The target is the UPF0145 protein BJF95_09690 from the Rhizobium/Agrobacterium group.

Target sequence: MILTTSIDIPNRKIDRVVSIVANEVAIGLNIFKDIANNWRGFIGGRSSTSEKALKEARNACLEGLKHEAAEAGANAVIAVNVNYSQISTTGSGDILFIAATGTAVVLQEQ

Starting nanobody, numbered sequentially along the chain: QVQLVESGGGLVQPGGSLRLSCAASGFAIYAVAMGWYRQAPGKQRELVARFRDVLPPEYADSVKGRFTISGDNAKNTVYLQMNSLKPEDTAVYYCNANPNQFADPERGYGYWGQGTQVTVSS

Backbone model:
Amino acid sequence: MILTTSIDIPNRKIDRVVSIVANEVAIGLNIFKDIANNWRGFIGGRSSTSEKALKEARNACLEGLKHEAAEAGANAVIAVNVNYSQISTTGSGDILFIAATGTAVVLQEQ
Amino acid sequence: QVQLVESGGGLVQPGGSLRLSCAASGFAIYAVAMGWYRQAPGKQRELVARFRDVLPPEYADSVKGRFTISGDNAKNTVYLQMNSLKPEDTAVYYCNANPNQFADPERGYGYWGQGTQVTVSS
């Protein structure tokens, strides 16, 4: 399934607009420390730490967006937007919140 | 490639215990909703327990106090500790990963394991 931040797809005609779709991922900020320590502690010469964890969370958010679009009967999502927020909690530590939105559409078959 | 591999099922007497494991690959368990579902013969699949990193675990009423779901982010594995097992707990247990953390668990989409049989009989 095509996801794009653009409002159109080159050489593909939009047959119809289906709906707005969204998905959200919440992760605790303490996992960055745990993931970093695990990678650094087991193997010398590490590649990434908190950057990898953020990428995994963003990818999961976008994967859920695809599932919402497919369930609505769409085959693509245009005008995708991804937002990152930090949410303070009263006793559980801070949460990284990732939200994705887009317009679910049906592209004409080639 | 997303994979979910369940293990730890088997035959156990009433009052016994089992620990199920679900090893995940292709995604990080802390970024999705991880769940254990079960299906007995002739019954609909039902949620048993759900694990989401930033929220308290959820349990079906029939298993509260007996079952515990937990996750290990370093091993990318989710566990279901099943204590005080009853014949009614006999089912195939399925691991699920739902990339929509806030979806109604009854929607039943995402990625599924092949299942592991749990049989509780005397």

All structures and binding outcomes here are computed predictions, with no measurements behind them.

## Variant 1: P99F

Binder residue P99, in CDR3, rests against E63 and G64 on a target helix, while its backbone forms a hydrogen bond with N23 on a target strand. The prediction for P99F is a probable improvement in binding.

F99 keeps the backbone bond and lies against the target's A60 and E63, although the binder's N100 loses its contact with N23. Alanine and glycine leave room on a helix surface, and a broad phenyl ring probably covers this patch better than proline does. The variant becomes the baseline.

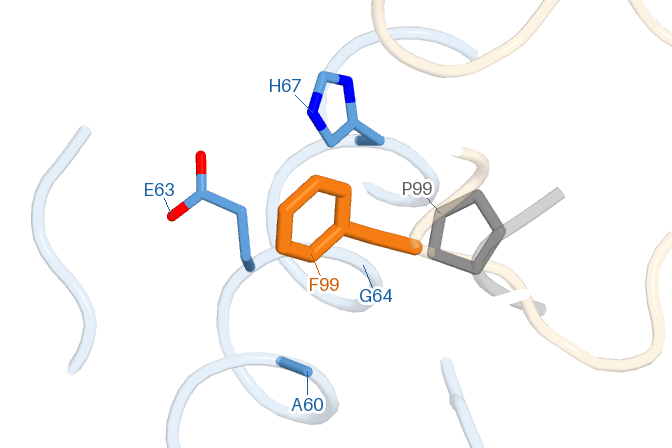
P99F near target residues A60, E63, G64 and H67, with the old side chain in gray, the new one in orange and the target's residues in blue. In every panel, a dashed line is a polar contact in that particular model; some don't hold up in repeat predictions, and the text doesn't count them.

## Variant 2: F102I

Further along CDR3, F102 leans on the target's strand residue E24. Carrying F102I, the binder is predicted to be about unchanged in binding relative to the baseline.

I102 only grazes E24, which suggests that close contact between the ring and this glutamate contributes little. The baseline keeps F102.

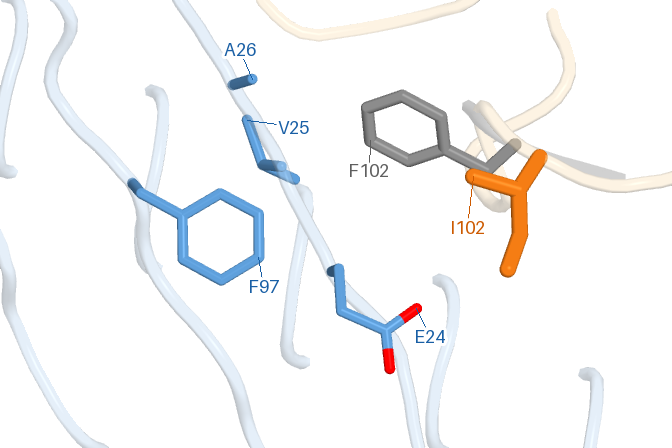
F102I beside target residues E24, V25, A26 and F97.

## Variant 3: F99Y

F99Y adds a hydroxyl to the binder ring that covers the target's A60 and E63. With this mutation, the binder is expected to bind about as strongly as the baseline.

Y99 touches the same residues and retains the backbone hydrogen bond to the target's N23. The ring seems to do the work, since the hydroxyl finds no partner. F99 stays.

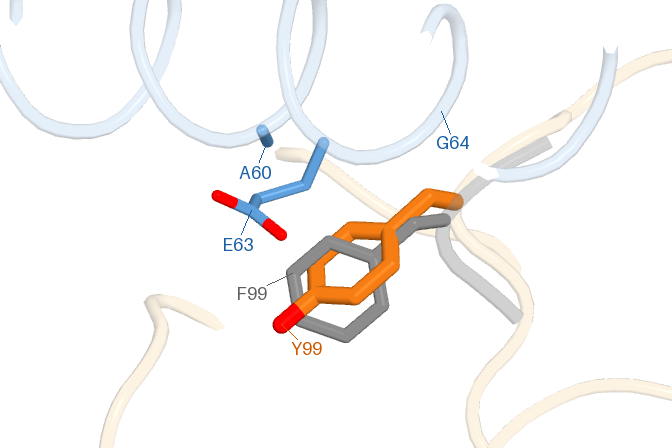
F99Y with target residues A60, E63 and G64.

## Variant 4: N100R

N100, in the binder's CDR3, forms a hydrogen bond with E68 on the target helix. N100R appears beneficial to predicted binding.

R100 lies along the target's G64 and E68 and forms salt bridges with E68 and E71. Those glutamates sit about a helical turn apart, making a negatively charged patch. Arginine probably suits it because it has both the positive charge and the length to reach across. The baseline now carries P99F and N100R.

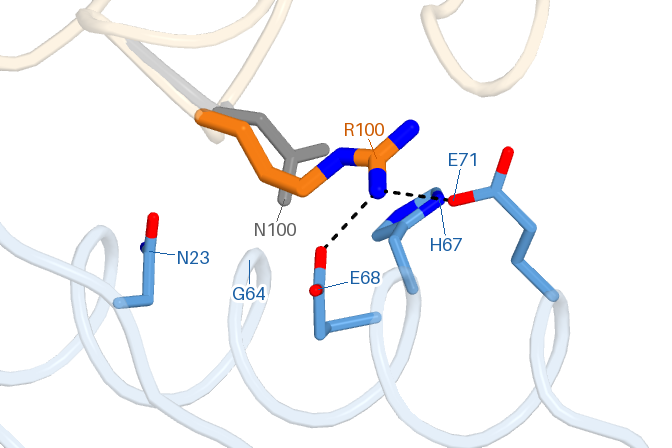
N100R among target residues N23, G64, H67, E68 and E71.

## Variant 5: F99S

F99S puts a small polar side chain in place of the binder ring that meets the target's A60 and E63. The predicted effect is a probable impairment, and a large one.

The model no longer places the binder reliably, so no new contacts can be described. Serine could in principle still make the backbone bond to the target's N23, so the likelier cause is the loss of nonpolar surface against the helix. The baseline stands.

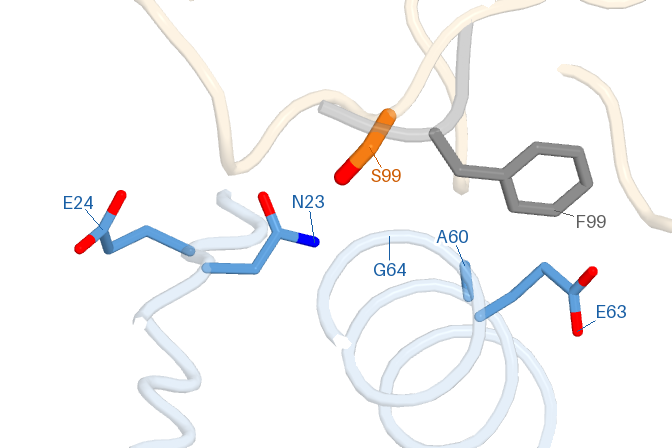
F99S laid onto the earlier design's pose, with target residues N23, E24, A60, E63 and G64.

## Variant 6: F99G

F99G removes the side chain from the same binder position, opposite the target's A60 and E63. Carrying it, the binder is predicted to be severely impaired in binding relative to the baseline.

No dependable arrangement of the complex emerges. Glycine offers nothing to cover the helix, and its flexibility may also loosen CDR3. Even the original proline supplied a nonpolar ring here. F99 is retained.

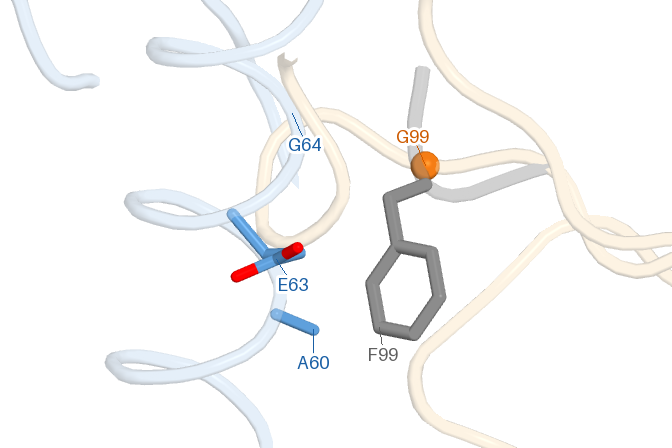
F99G laid onto the earlier design's pose, with target residues A60, E63 and G64.

## Variant 7: Y30E

In the binder's CDR1, Y30 sits among the target's strand residue I27 and helical residues I31, A53 and E56. If the binder is given Y30E, it is expected to bind far less strongly.

The position of this variant on the target is too uncertain to yield contacts. Glutamate would bring a negative charge into a mostly hydrophobic site that already borders the target's E56. Lost ring contact and charge repulsion are both plausible causes. The mutation is dropped.

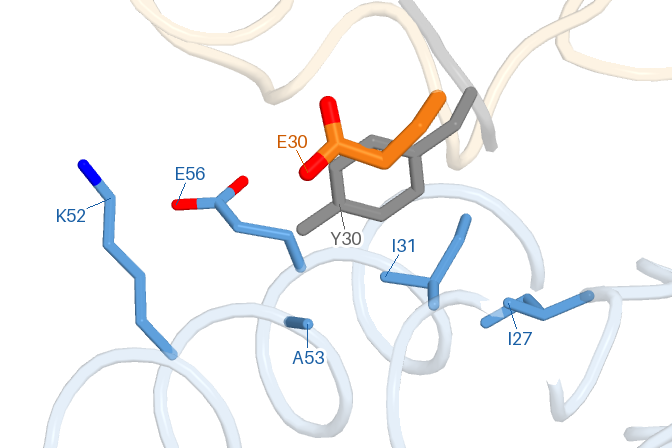
Y30E with target residues I27, I31, K52, A53 and E56.

## Variant 8: Y30F

Y30F takes the hydroxyl off the binder ring that touches the target's I27, I31, A53 and E56. It appears inconsequential for predicted binding.

F30 stays against the target's I27, I31 and A53, and exchanges contact with E56 for contact with I35. Read alongside Y30E, this suggests that the site needs a hydrophobic ring and can do without the hydroxyl. The baseline keeps Y30.

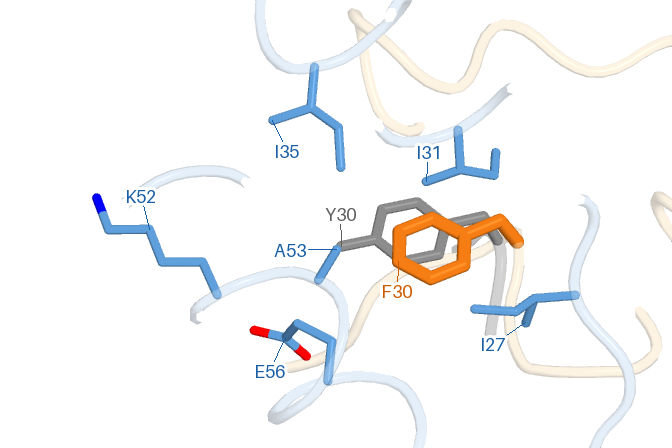
Y30F among target residues I27, I31, I35, K52, A53 and E56.

## Variant 9: F99T

F99T offers a short, branched side chain where the binder's phenyl ring meets the target's A60 and E63. The computed outcome is a probable large impairment of binding.

As with serine and glycine, the binder's placement becomes unreliable. Threonine's methyl group is apparently no substitute for a ring, and its hydroxyl may be poorly suited to burial against the helix. F99 remains.

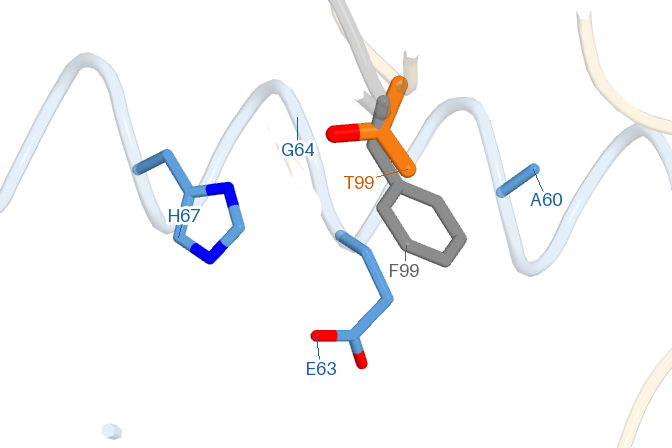
F99T near target residues A60, E63, G64 and H67.

## Variant 10: A31R

The binder's A31, in CDR1, lightly brushes V25 and I27 on the target strand and E56, A57 and A60 on the helix. Carrying A31R, the binder is predicted to be greatly impaired in binding relative to the baseline.

The model finds no trustworthy fit. The target's E56 might seem a good partner for arginine, but the other neighbors are nonpolar and already close to alanine's methyl group. A long, charged side chain probably cannot fit there. The baseline keeps A31.

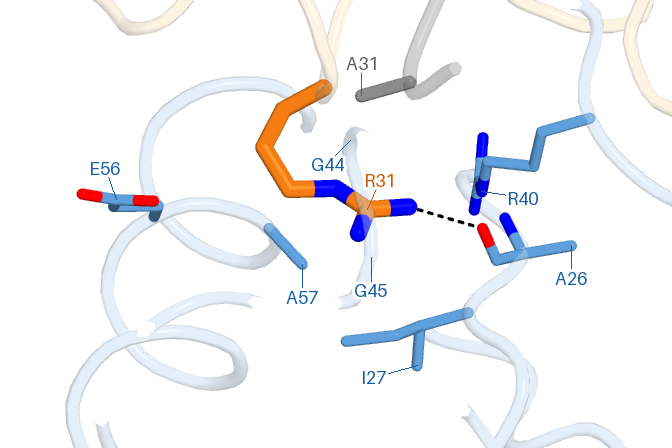
A31R with target residues including A26, I27, E56 and A57.

## Variant 11: D53E

D53, in the binder's CDR2, forms a hydrogen bond with the backbone of the target's G28 and touches the target's I31. With D53E, the binder is expected to bind about as strongly as before.

The longer side chain keeps the contact with I31 but gives up the hydrogen bond, while the binder's R100 gains contact with the target's H67. The bond to G28 therefore seems dispensable, unless the gain elsewhere offsets it. D53 stays.

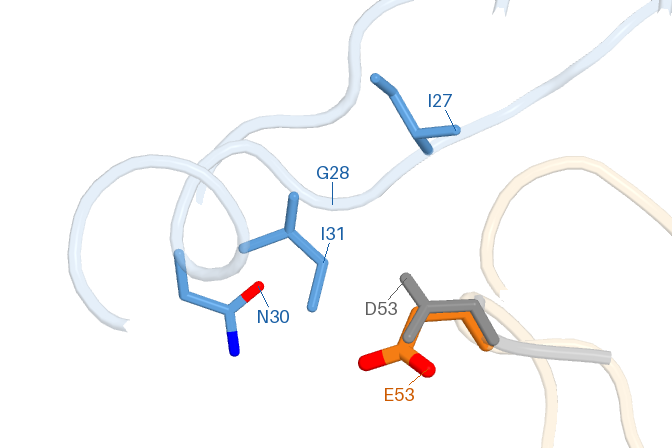
D53E beside target residues I27, G28, N30 and I31.

## Variant 12: Y109I

Y109, late in the binder's CDR3, rests on the target's helical H67 and also forms a backbone hydrogen bond with it. Y109I appears to be of little consequence for predicted binding.

I109 makes only glancing contact with H67, and the hydrogen bond is no longer seen. That these losses cost so little suggests a peripheral role for this position. The baseline is unchanged.

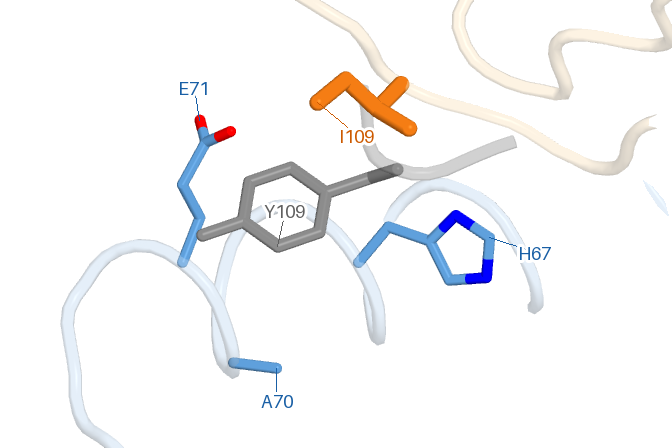
Y109I near target residues H67, A70 and E71.

## Variant 13: A28E

The binder's A28, in CDR1, lies against E56 on the target helix. For A28E, the prediction is a probable impairment of binding, by a wide margin.

E28 touches the target's K52 and E56 and forms a salt bridge with K52, and the binder's F102 gains contact with the target's F97. In CDR2, however, D53 loses its bond to the target's G28, and V54 comes away from the target's A26 and I27. A larger, acidic side chain next to E56 may shift the binder off the strand, at a cost that the salt bridge does not repay. A28 is kept.

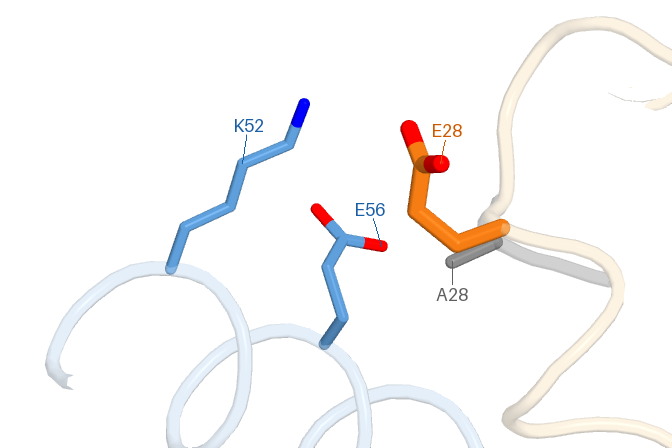
A28E with target residues K52 and E56.

## Variant 14: V54G

V54, in the binder's CDR2, makes hydrophobic contact with the target's A26, I27 and I95. Carrying V54G, the binder is predicted to be impaired in binding relative to the baseline.

G54 has no consistent contact with the target, and the neighboring D53 loses its hydrogen bond to the target's G28. Valine probably both covers nonpolar surface on the strand and helps hold CDR2 in place. The baseline retains it.

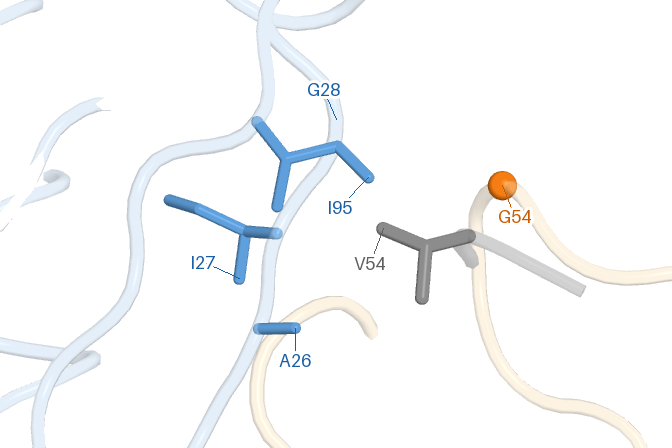
V54G beside target residues A26, I27, G28 and I95.

## Variant 15: Y109L

Y109L places leucine where the binder's tyrosine contacts the target's H67 through both side chain and backbone. The binder is expected to bind roughly as strongly with this mutation as without it.

L109 lets go of H67 and only skims the target's E71. Leucine thus agrees with isoleucine in suggesting that the aromatic ring is optional here. Y109 remains in the baseline.

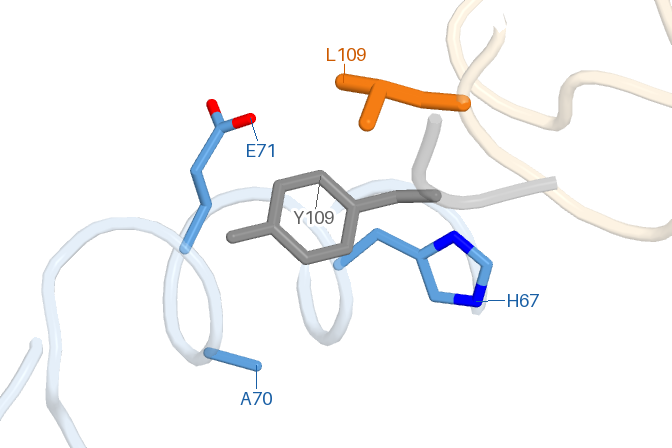
Y109L near target residues H67, A70 and E71.

## Variant 16: D53K

D53K reverses the charge of the CDR2 residue that bonds to the target's G28 backbone and touches its I31. The mutation appears detrimental to predicted binding.

K53 loses both interactions and makes only faint contact with the target's N30 and D34, forming no salt bridge. The binder's F102 gains contact with the target's F97. Since glutamate also gave up the G28 bond without harm, the penalty more likely comes from the lost I31 contact or from the positive charge. D53 is retained.

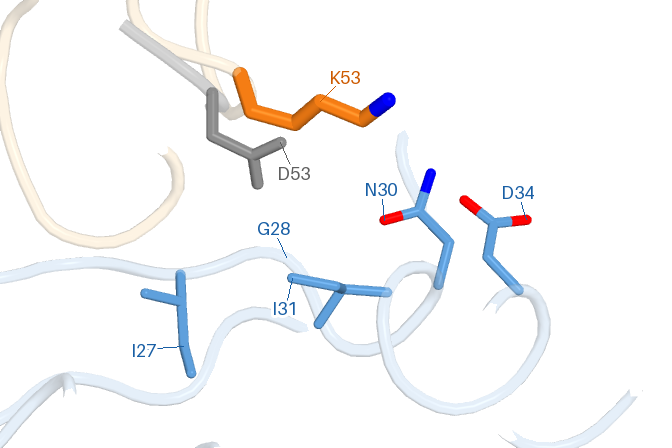
D53K with target residues I27, G28, N30, I31 and D34.

## Variant 17: Q101M

Q101, in the binder's CDR3, forms a hydrogen bond with the backbone of A26 on the target strand. The predicted result of Q101M is a probable improvement in binding.

M101 replaces that bond with nonpolar contact against the target's V25 and A26. Elsewhere, the binder's Y109 gains a hydrogen bond to the target's E71, while D53 loses its bond to G28 and V54 its contact with I95. Methionine is flexible and similar in length to glutamine, so it probably covers this hydrophobic stretch without the cost of burying a polar amide. Q101M joins P99F and N100R in the baseline.

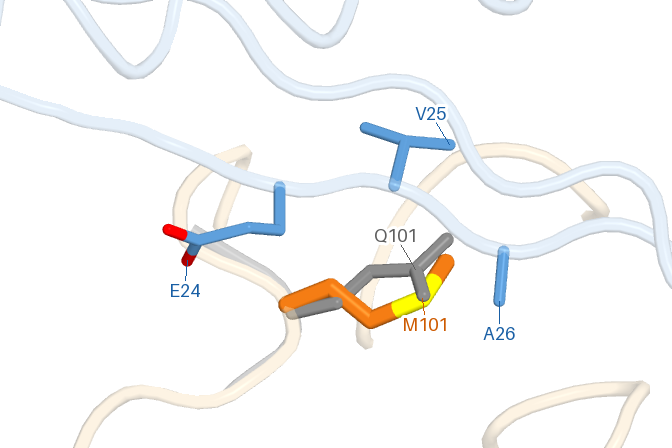
Q101M along target residues E24, V25 and A26.

## Variant 18: F102Y

In the current baseline, the binder's F102 spreads across the target's strand residues E24, V25, A26 and F97. Carrying F102Y, the binder is predicted to be impaired in binding.

Of those partners, Y102 keeps only E24, and the binder's M101 loses contact with the target's A26. The binder's D53 regains its bond to G28 and R100 reaches H67, but these gains do not make up the difference. The hydroxyl may push the ring off a largely nonpolar patch. This fits the tolerance of nonpolar isoleucine, although that was tried on an earlier baseline. F102 stays.

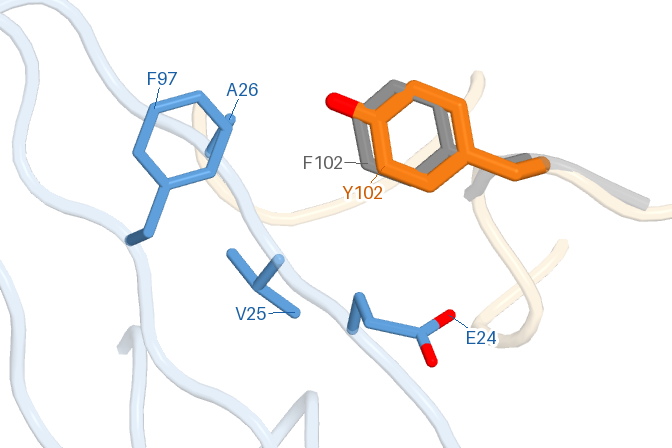
F102Y beside target residues E24, V25, A26 and F97.

## Variant 19: A31I

A31I enlarges the binder's CDR1 alanine, which sits in light contact with the target's V25, I27, E56, A57 and A60. With this mutation, the binder is expected to bind less strongly.

The new isoleucine presses against the target's I27, E56, A57 and A60, and the binder's Y30 gains contact with I27. In exchange, the binder's A28 comes away from the target's E56, Y30 from A53, and F102 from V25. The extra bulk seems to wedge neighboring residues off the surface. Together with A31R, this points to a space that suits a small side chain. The baseline keeps A31.

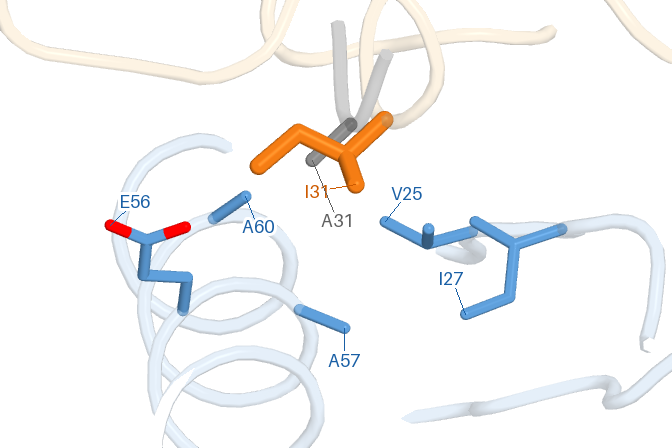
A31I among target residues V25, I27, E56, A57 and A60.

## The resulting design

The best design carries P99F, N100R and Q101M. It is predicted to bind far better than the starting nanobody, and its interface is modelled with confidence.

Final sequence: QVQLVESGGGLVQPGGSLRLSCAASGFAIYAVAMGWYRQAPGKQRELVARFRDVLPPEYADSVKGRFTISGDNAKNTVYLQMNSLKPEDTAVYYCNANFRMFADPERGYGYWGQGTQVTVSS

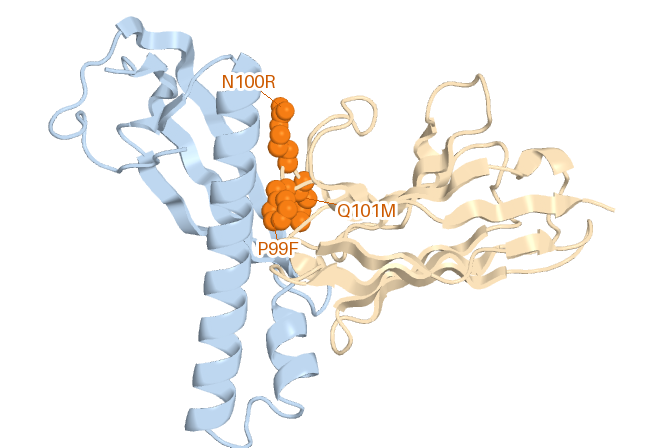
The whole final complex, with the target in pale blue, the binder in pale orange and the side chains that differ from the start as orange spheres.

The predictions favor a binder whose CDR3 spans the target's helix and strand. Binder position 99 does best with an aromatic ring, phenylalanine or tyrosine, against the target's A60 and E63. Position 100 favors arginine, which reaches the acidic E68 and E71. Along the strand, the predictions favor methionine at 101 over the target's V25 and A26, and a nonpolar side chain such as phenylalanine at 102.

In the other loops, they favor an aromatic ring at binder position 30, alanine at 28 and 31, and valine at 54 against the target's A26 and I27. Position 53 accepts either acidic residue, and 109 accepts isoleucine or leucine in place of tyrosine.

The changes to avoid, on these predictions, are serine, threonine or glycine at 99, glutamate at 28 or 30, bulk at 31, lysine at 53, glycine at 54 and tyrosine at 102. A new salt bridge or a closer contact appears to help against this target only when the rest of the binder stays seated.